# Substitutions in a minibinder against the LRFN4 fibronectin type-III domain

The target is the fibronectin type-III domain of human leucine-rich repeat and fibronectin type-III domain-containing protein 4 (LRFN4).

Target sequence: SEPAVQVTEVTATSGLVSWGPGRPADPVWMFQIQYNSSEDETLIYRIVPASSHHFLLKHLVPGADYDLCLLALSPAAGPSDLTATRLLGCAHFSTLPA

Starting binder: NLTLEELERIVDEEAERLVKENGGKPIKKRRKDEALAPFLAILMDILRNESDGSEEEVFERADVEFNRLARRFKRRIKRLLEEAAAQ

Modelled complex:
């Protein structure tokens, strides 16, 4: 089946992250993109408004392999005051050479 | 209302708490990321109070500040685990 999160229009330094409009059943406060290259284990976070269905990643390293995951953040359903997170999907992509 | 400096102290305290709860043993990546999630909500509240209503500005600042907090949190956990292993 098609992945929930896709990265397309990949160049040497950018890529377009896309996900479908979610079901309106859950209140989503925001999305979080977590990504890193295979050569750098340090995650980079991007904080994306709940109204968005895509996000342009910029300033990527040319000729590199990347792993990316998208999470939805919402209020916790139980008596806890913790933020609930839900993994929407992950993608792997490679940037073009310089 | 909390300040960014107060949030940094809370993040440091959470790193200490997490290492102690885990007996000084290595902590899985997912557990560290889960511990960070509530700090994002708190950070957004702080940034909205400092911002004059611009959501775009809040999200732009959130990118900078949350990545800084996450790096601080993970580096502190790493150092605490190294100290525990040395004992």
């Amino acid at each position: 089946s098609e992945p929930a999160v896709q990265v397309t229009e990949v160049t040497a330094t950018s890529g377009l992250v896309s996900w479908g409009p979610g079901r309106p059943a859950d209140p989503v406060w925001m999305f979080q993109i977590q990504y890193n290259s295979s050569e750098d284990e340090t995650l980079i976070y991007r904080i994306v408004p709940a109204s968005s269905h895509h996000f342009l990643l910029k300033h990527l390293v040319p000729g590199a392999d990347y792993d990316l995951c998208l999470l939805a953040l919402s209020p916790a359903a139980g008596p806890s005051d913790l933020t609930a997170t839900r993994l929407l999907g992950c993608a792997h992509f490679s940037t073009l050479p310089a | 209302n909390l300040t960014l400096e107060e949030l940094e102290r809370i993040v440091d305290e959470e790193a200490e708490r997490l290492v102690k709860e885990n007996g000084g043993k290595p902590i899985k990546k997912r557990r560290k990321d889960e511990a960070l999630a509530p700090f994002l909500a708190i950070l957004m509240d702080i940034l909205r109070n400092e911002s004059d209503g611009s959501e775009e500005e809040v999200f732009e600042r959130a990118d900078v500040e949350f990545n800084r907090l996450a790096r601080r949190f993970k580096r502190r956990i790493k150092r605490l685990l190294e100290e525990a292993a040395a004992q």

All structures and effects reported here come from prediction, not measurement.

## Mutant 1: A70V

According to the prediction, A70V makes the binder far worse at holding the target. In the starting baseline, A70 on helix 3 rests against target Y45, but the mutant cannot be placed reliably. Branched valine may be too bulky beside that ring.

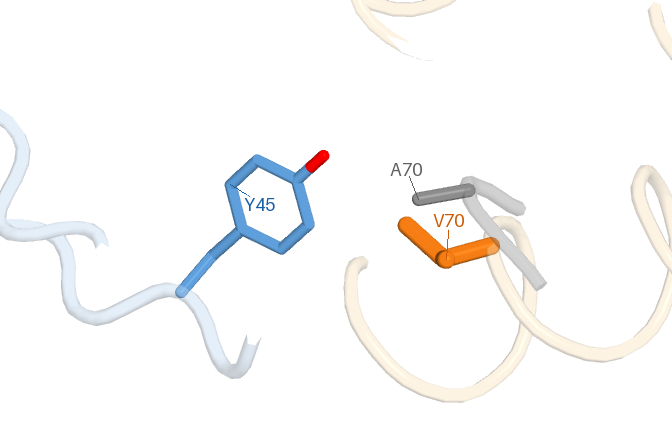
A70V beside target Y45, with the old side chain gray, the new one orange and the target blue. The close-ups each come from a single predicted structure, whose polar contacts are dashed; only those that persist from model to model count as bonds in the text.

## Mutant 2: R30K

Applied to this binder, R30K is predicted to be roughly neutral for binding. Neither arginine nor lysine keeps a steady target contact from this helix 2 position, and the positive charge is conserved. The baseline keeps R30.

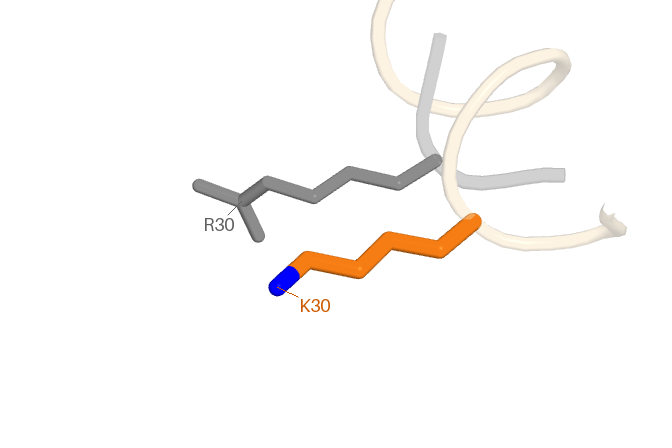
R30K, with no target residue near enough to draw.

## Mutant 3: L36M/F66L/N67L

L36M/F66L/N67L is expected to weaken binding greatly. All three original residues meet target Y45: L36 grazes it from helix 2, while F66 and N67 lie against it from helix 3, with N67 also hydrogen-bonding to its backbone. A leucine side chain cannot make that bond, which may help explain the uncertain docking, though no substitution is isolated.

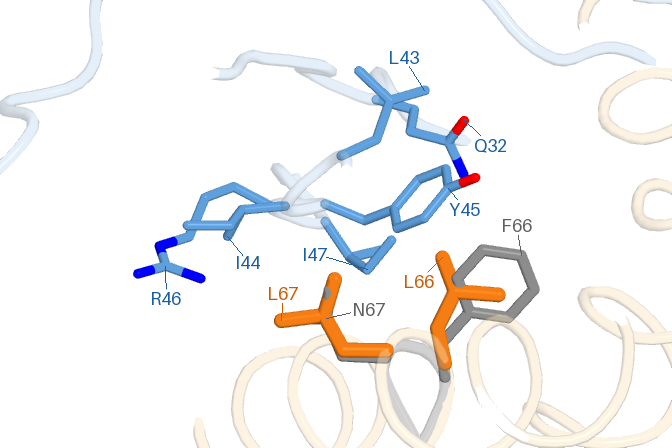
F66L/N67L overlaid on the baseline pose, near target Y45, R46 and I47.

## Mutant 4: K29E/A62F/N67W

Given K29E/A62F/N67W, the model would expect sharply diminished binding. K29 on helix 2 contacts target L43, and A62 on helix 3 contacts target I47. The mutant reverses a charge, adds two large rings and removes the N67 amide. Any of these could account for the loss of a defined binding mode.

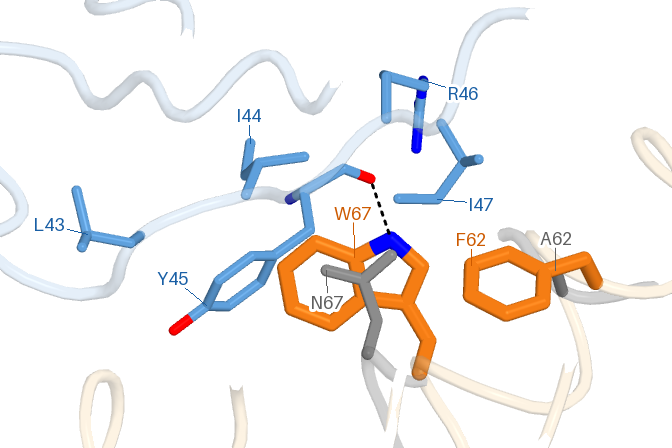
N67W and A62F beside target L43 through I47.

## Mutant 5: F59H

F59H is predicted to leave the binder much less able to hold the target. F59 on helix 3 covers a nonpolar patch of target M30, I47, V48 and P49. With histidine, no dependable complex emerges, suggesting that a smaller, more polar ring suits this patch poorly.

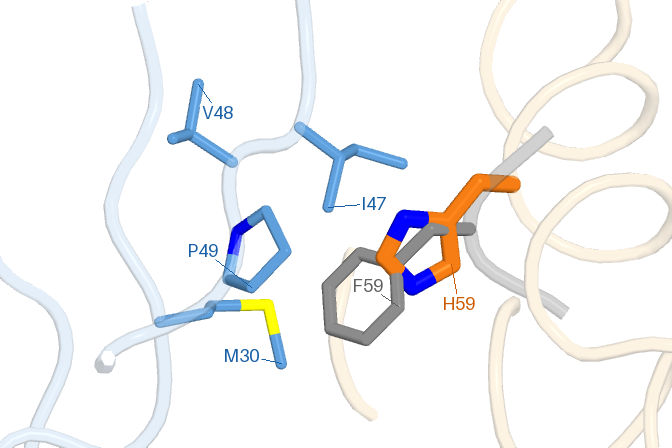
F59H with target M30, I47, V48 and P49.

## Mutant 6: K29S/A62S/N67S

In this binder, K29S/A62S/N67S is predicted to be highly detrimental to binding. The original residues touch target L43, I47 and Y45, respectively, whereas the mutant's placement is unresolved. Serine may be too short to reproduce the N67 hydrogen bond, and three serines could also destabilize the helices.

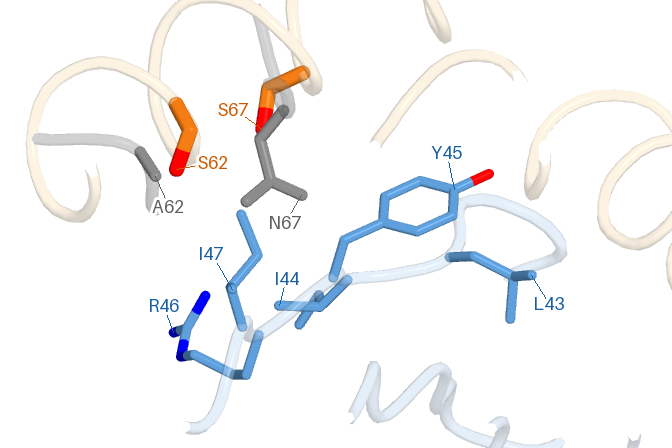
N67S and A62S alongside target L43 through I47.

## Mutant 7: A62P/D63A/A70V

A62P/D63A/A70V is expected to weaken binding severely. D63 on helix 3 lies against target R46 and hydrogen-bonds to the backbone of target I47. Alanine lacks that bonding group, and proline probably distorts the helix. The mutant docks unreliably, but so does A70V alone, so the cost of the other two is unknown.

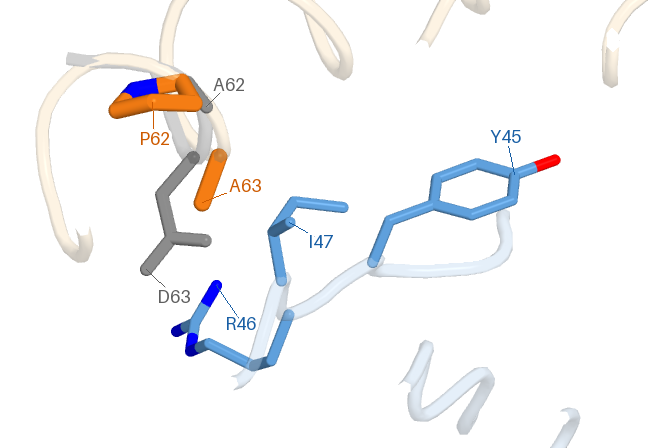
D63A and A62P superimposed on the baseline pose, with target Y45, R46 and I47.

## Mutant 8: A62V

With A62V, the model anticipates greatly diminished binding. Alanine fits against target I47, while valine yields no trustworthy arrangement. Both are nonpolar, so the likely problem is limited room or valine's lower helix preference. The starting design remains the baseline.

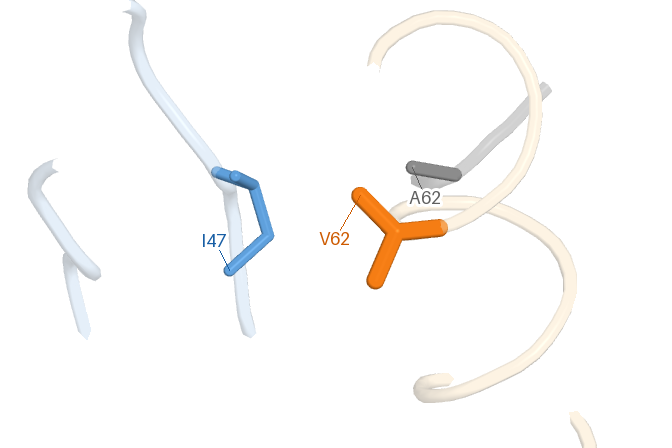
A62V next to target I47.

## Mutant 9: I42L

According to the prediction, I42L leaves the binder about as good at holding the target. Neither isomer engages the target consistently from this helix 2 position, which plausibly explains the tolerance. The baseline keeps I42.

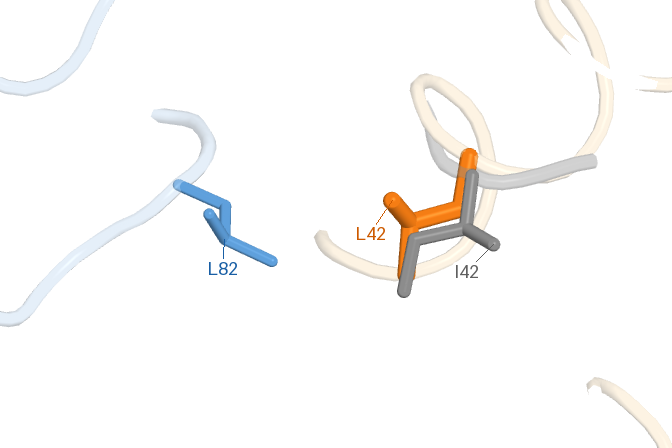
I42L with target L82.

## Mutant 10: E34D/A41F/F59Y

Applied to the baseline, E34D/A41F/F59Y is predicted to benefit binding. On helix 2, A41 only skims target W29 and T83, whereas F41 settles against both, plus target M30 and L73. D34 brushes target T85, where E34 has no steady partner. Y59 retains target I47, V48 and P49 but gives up M30.

Filling a largely hydrophobic patch with the F41 ring is a plausible source of the gain, although the three substitutions are not separated. All are carried forward as the new baseline.

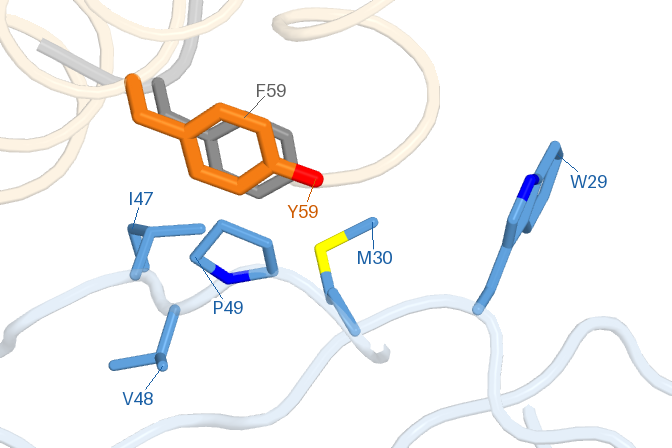
F59Y with target W29, M30, I47, V48 and P49.

## Mutant 11: F41S/A62S/A70G

F41S/A62S/A70G is expected to weaken binding drastically. It removes the new ring, puts a hydroxyl beside target I47 and deletes the methyl group facing target Y45. Poorer nonpolar packing at these sites may be why no clear complex forms.

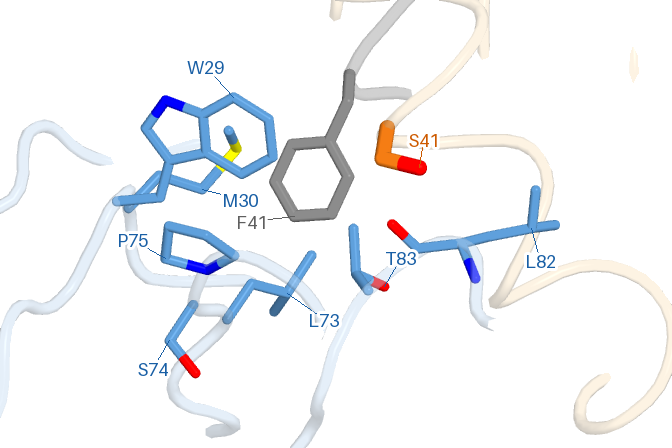
F41S among target residues including W29, M30, L73 and T83.

## Mutant 12: A37E/A62V/N67D

Given A37E/A62V/N67D, the model would expect much poorer binding. A37 on helix 2 lightly touches target L73, T83 and T85, where glutamate adds bulk and charge. Aspartate lacks the hydrogen-bond donor of N67, and A62V is already costly alone in the starting design. Each could contribute to the unsettled docking.

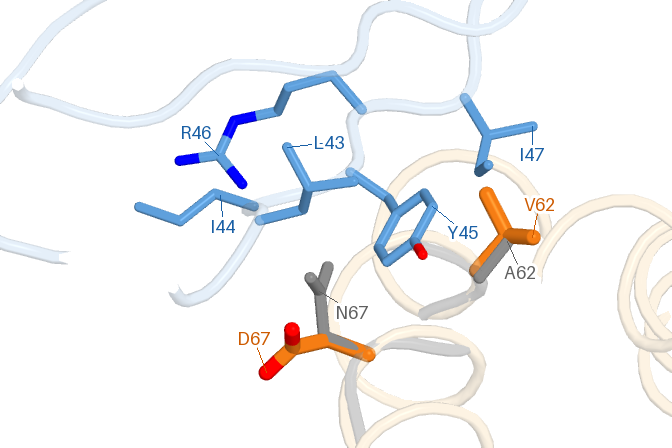
N67D and A62V laid over the baseline pose, beside target L43 through I47.

## Mutant 13: P38G/F41L/A70R

The prediction has P38G/F41L/A70R making the binder far worse at holding the target. P38 on helix 2 only grazes target T83, but glycine could loosen the backbone. Leucine offers less surface than F41, and arginine may crowd target Y45. Without a reliable pose, these explanations remain tentative.

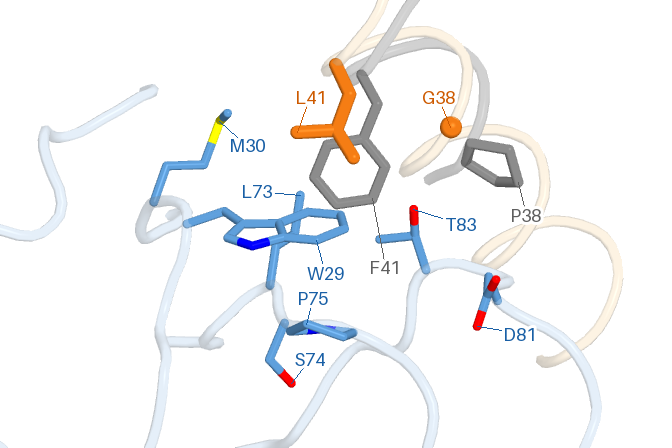
F41L and P38G near target W29, M30, L73 and T83.

## Mutant 14: L40Y/A62M/N67I

Here, L40Y/A62M/N67I is predicted to be strongly detrimental to binding. L40 on helix 2 nestles against target M30 and I47, while the mutant has no assured placement. Larger side chains at 40 and 62 may overfill this region, and isoleucine cannot replace the N67 hydrogen bond. Mutant 10 remains the baseline.

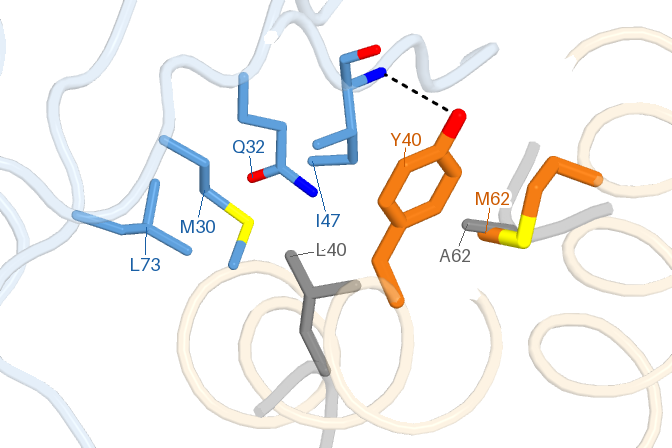
L40Y and A62M with target M30, Q32, I47 and L73.

## Mutant 15: R30K

On this baseline, R30K is expected to improve binding. R30 has no steady contact, but K30 hydrogen-bonds to the backbone of target T85. Binder D34 gains a bond to the same residue's backbone, and binder D33 now meets target L71.

The same substitution is about neutral in mutant 2, so its value seems to depend on E34D/A41F/F59Y, perhaps through D34 one helical turn away. R30K joins the baseline.

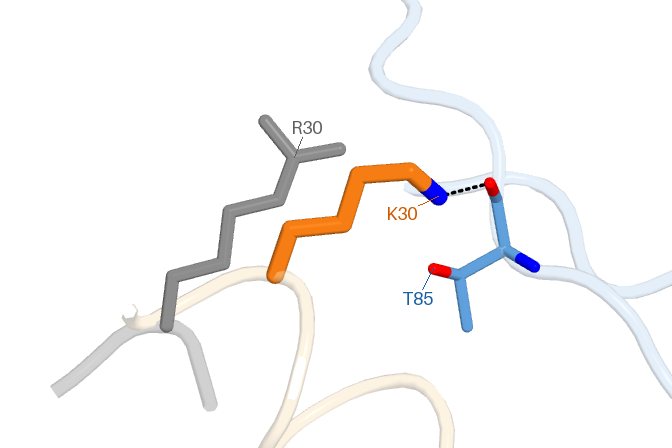
R30K beside target T85.

## Mutant 16: A37G

Given A37G, the model would expect diminished binding. A37 now sits against target L73, whereas glycine only skims target L73 and T83. Binder M44 gains contact with target M30, but K30 and D34 both lose their bonds to the target T85 backbone. The alanine methyl probably helps seat this stretch of helix 2, and the baseline keeps it.

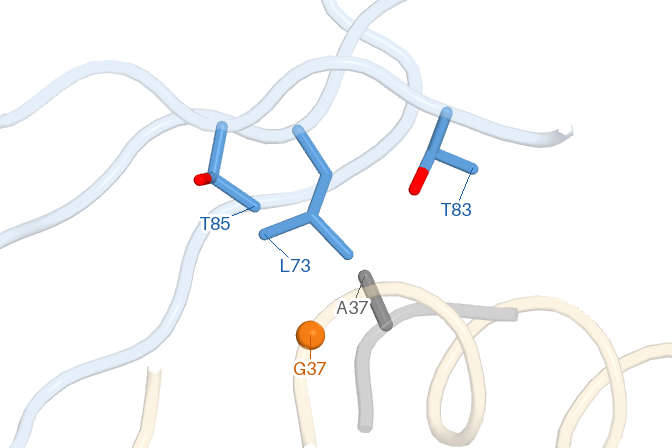
A37G with target L73, T83 and T85.

## Mutant 17: L36A/M44A/N67D

According to the prediction, L36A/M44A/N67D greatly loosens the binder's hold. On helix 2, L36 and M44 make only glancing contact with target Y45 and M30, respectively, which hardly explains why docking becomes uncertain. Trimming them may disturb the binder's own packing, while N67D may break the bond to the target Y45 backbone.

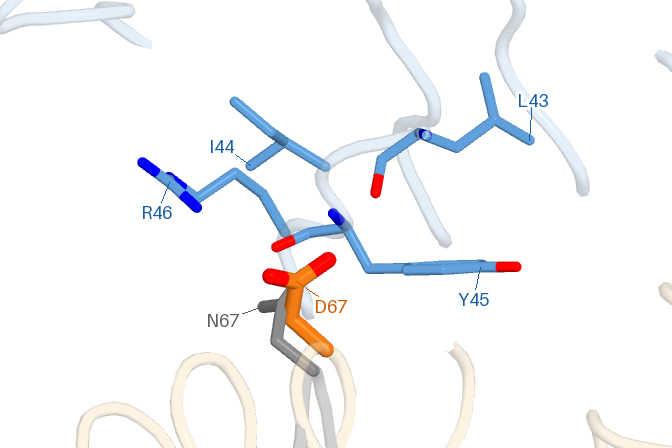
N67D overlaid on the baseline pose, with target L43 through R46.

## What this target wants

The best design is mutant 15, carrying R30K/E34D/A41F/F59Y. It has a confidently modelled interface and is predicted to bind far better than the start.

Final binder: NLTLEELERIVDEEAERLVKENGGKPIKKKRKDDALAPFLFILMDILRNESDGSEEEVYERADVEFNRLARRFKRRIKRLLEEAAAQ

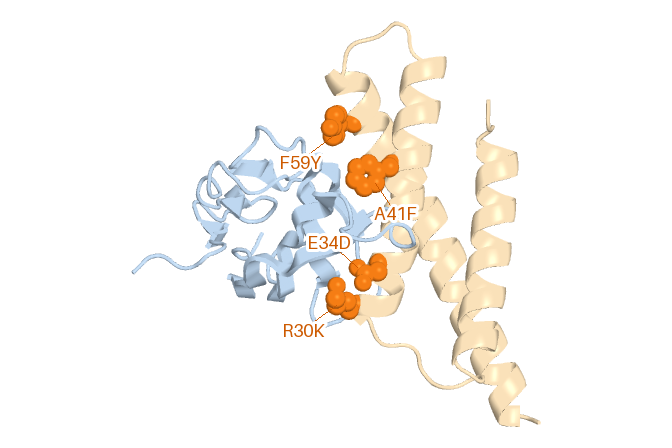
The final complex, with the target pale blue, the binder pale orange and side chains that differ from the start as orange spheres.

On helix 3, the predictions favor a close fit along the target strand containing Y45 and I47. Binder D63 and N67 hydrogen-bond to its backbone, K74 bonds to Y45, and F66 covers both residues. Small alanines suit positions 62 and 70, while phenylalanine or tyrosine suits 59. Every N67 replacement fares badly, though always alongside other substitutions.

On helix 2, they favor nonpolar A37, L40 and F41 over the patch around target M30 and L73, with P38 against target L82. Polar side chains complete the interface: binder K29 and D33 bond to target Q34, and binder K30 and D34 to target T85.

The predictions argue most directly against valine at 62 or 70, histidine at 59 and glycine at 37. Less directly, they discourage shrinking F41 or removing the side chains that bond to the target's backbone.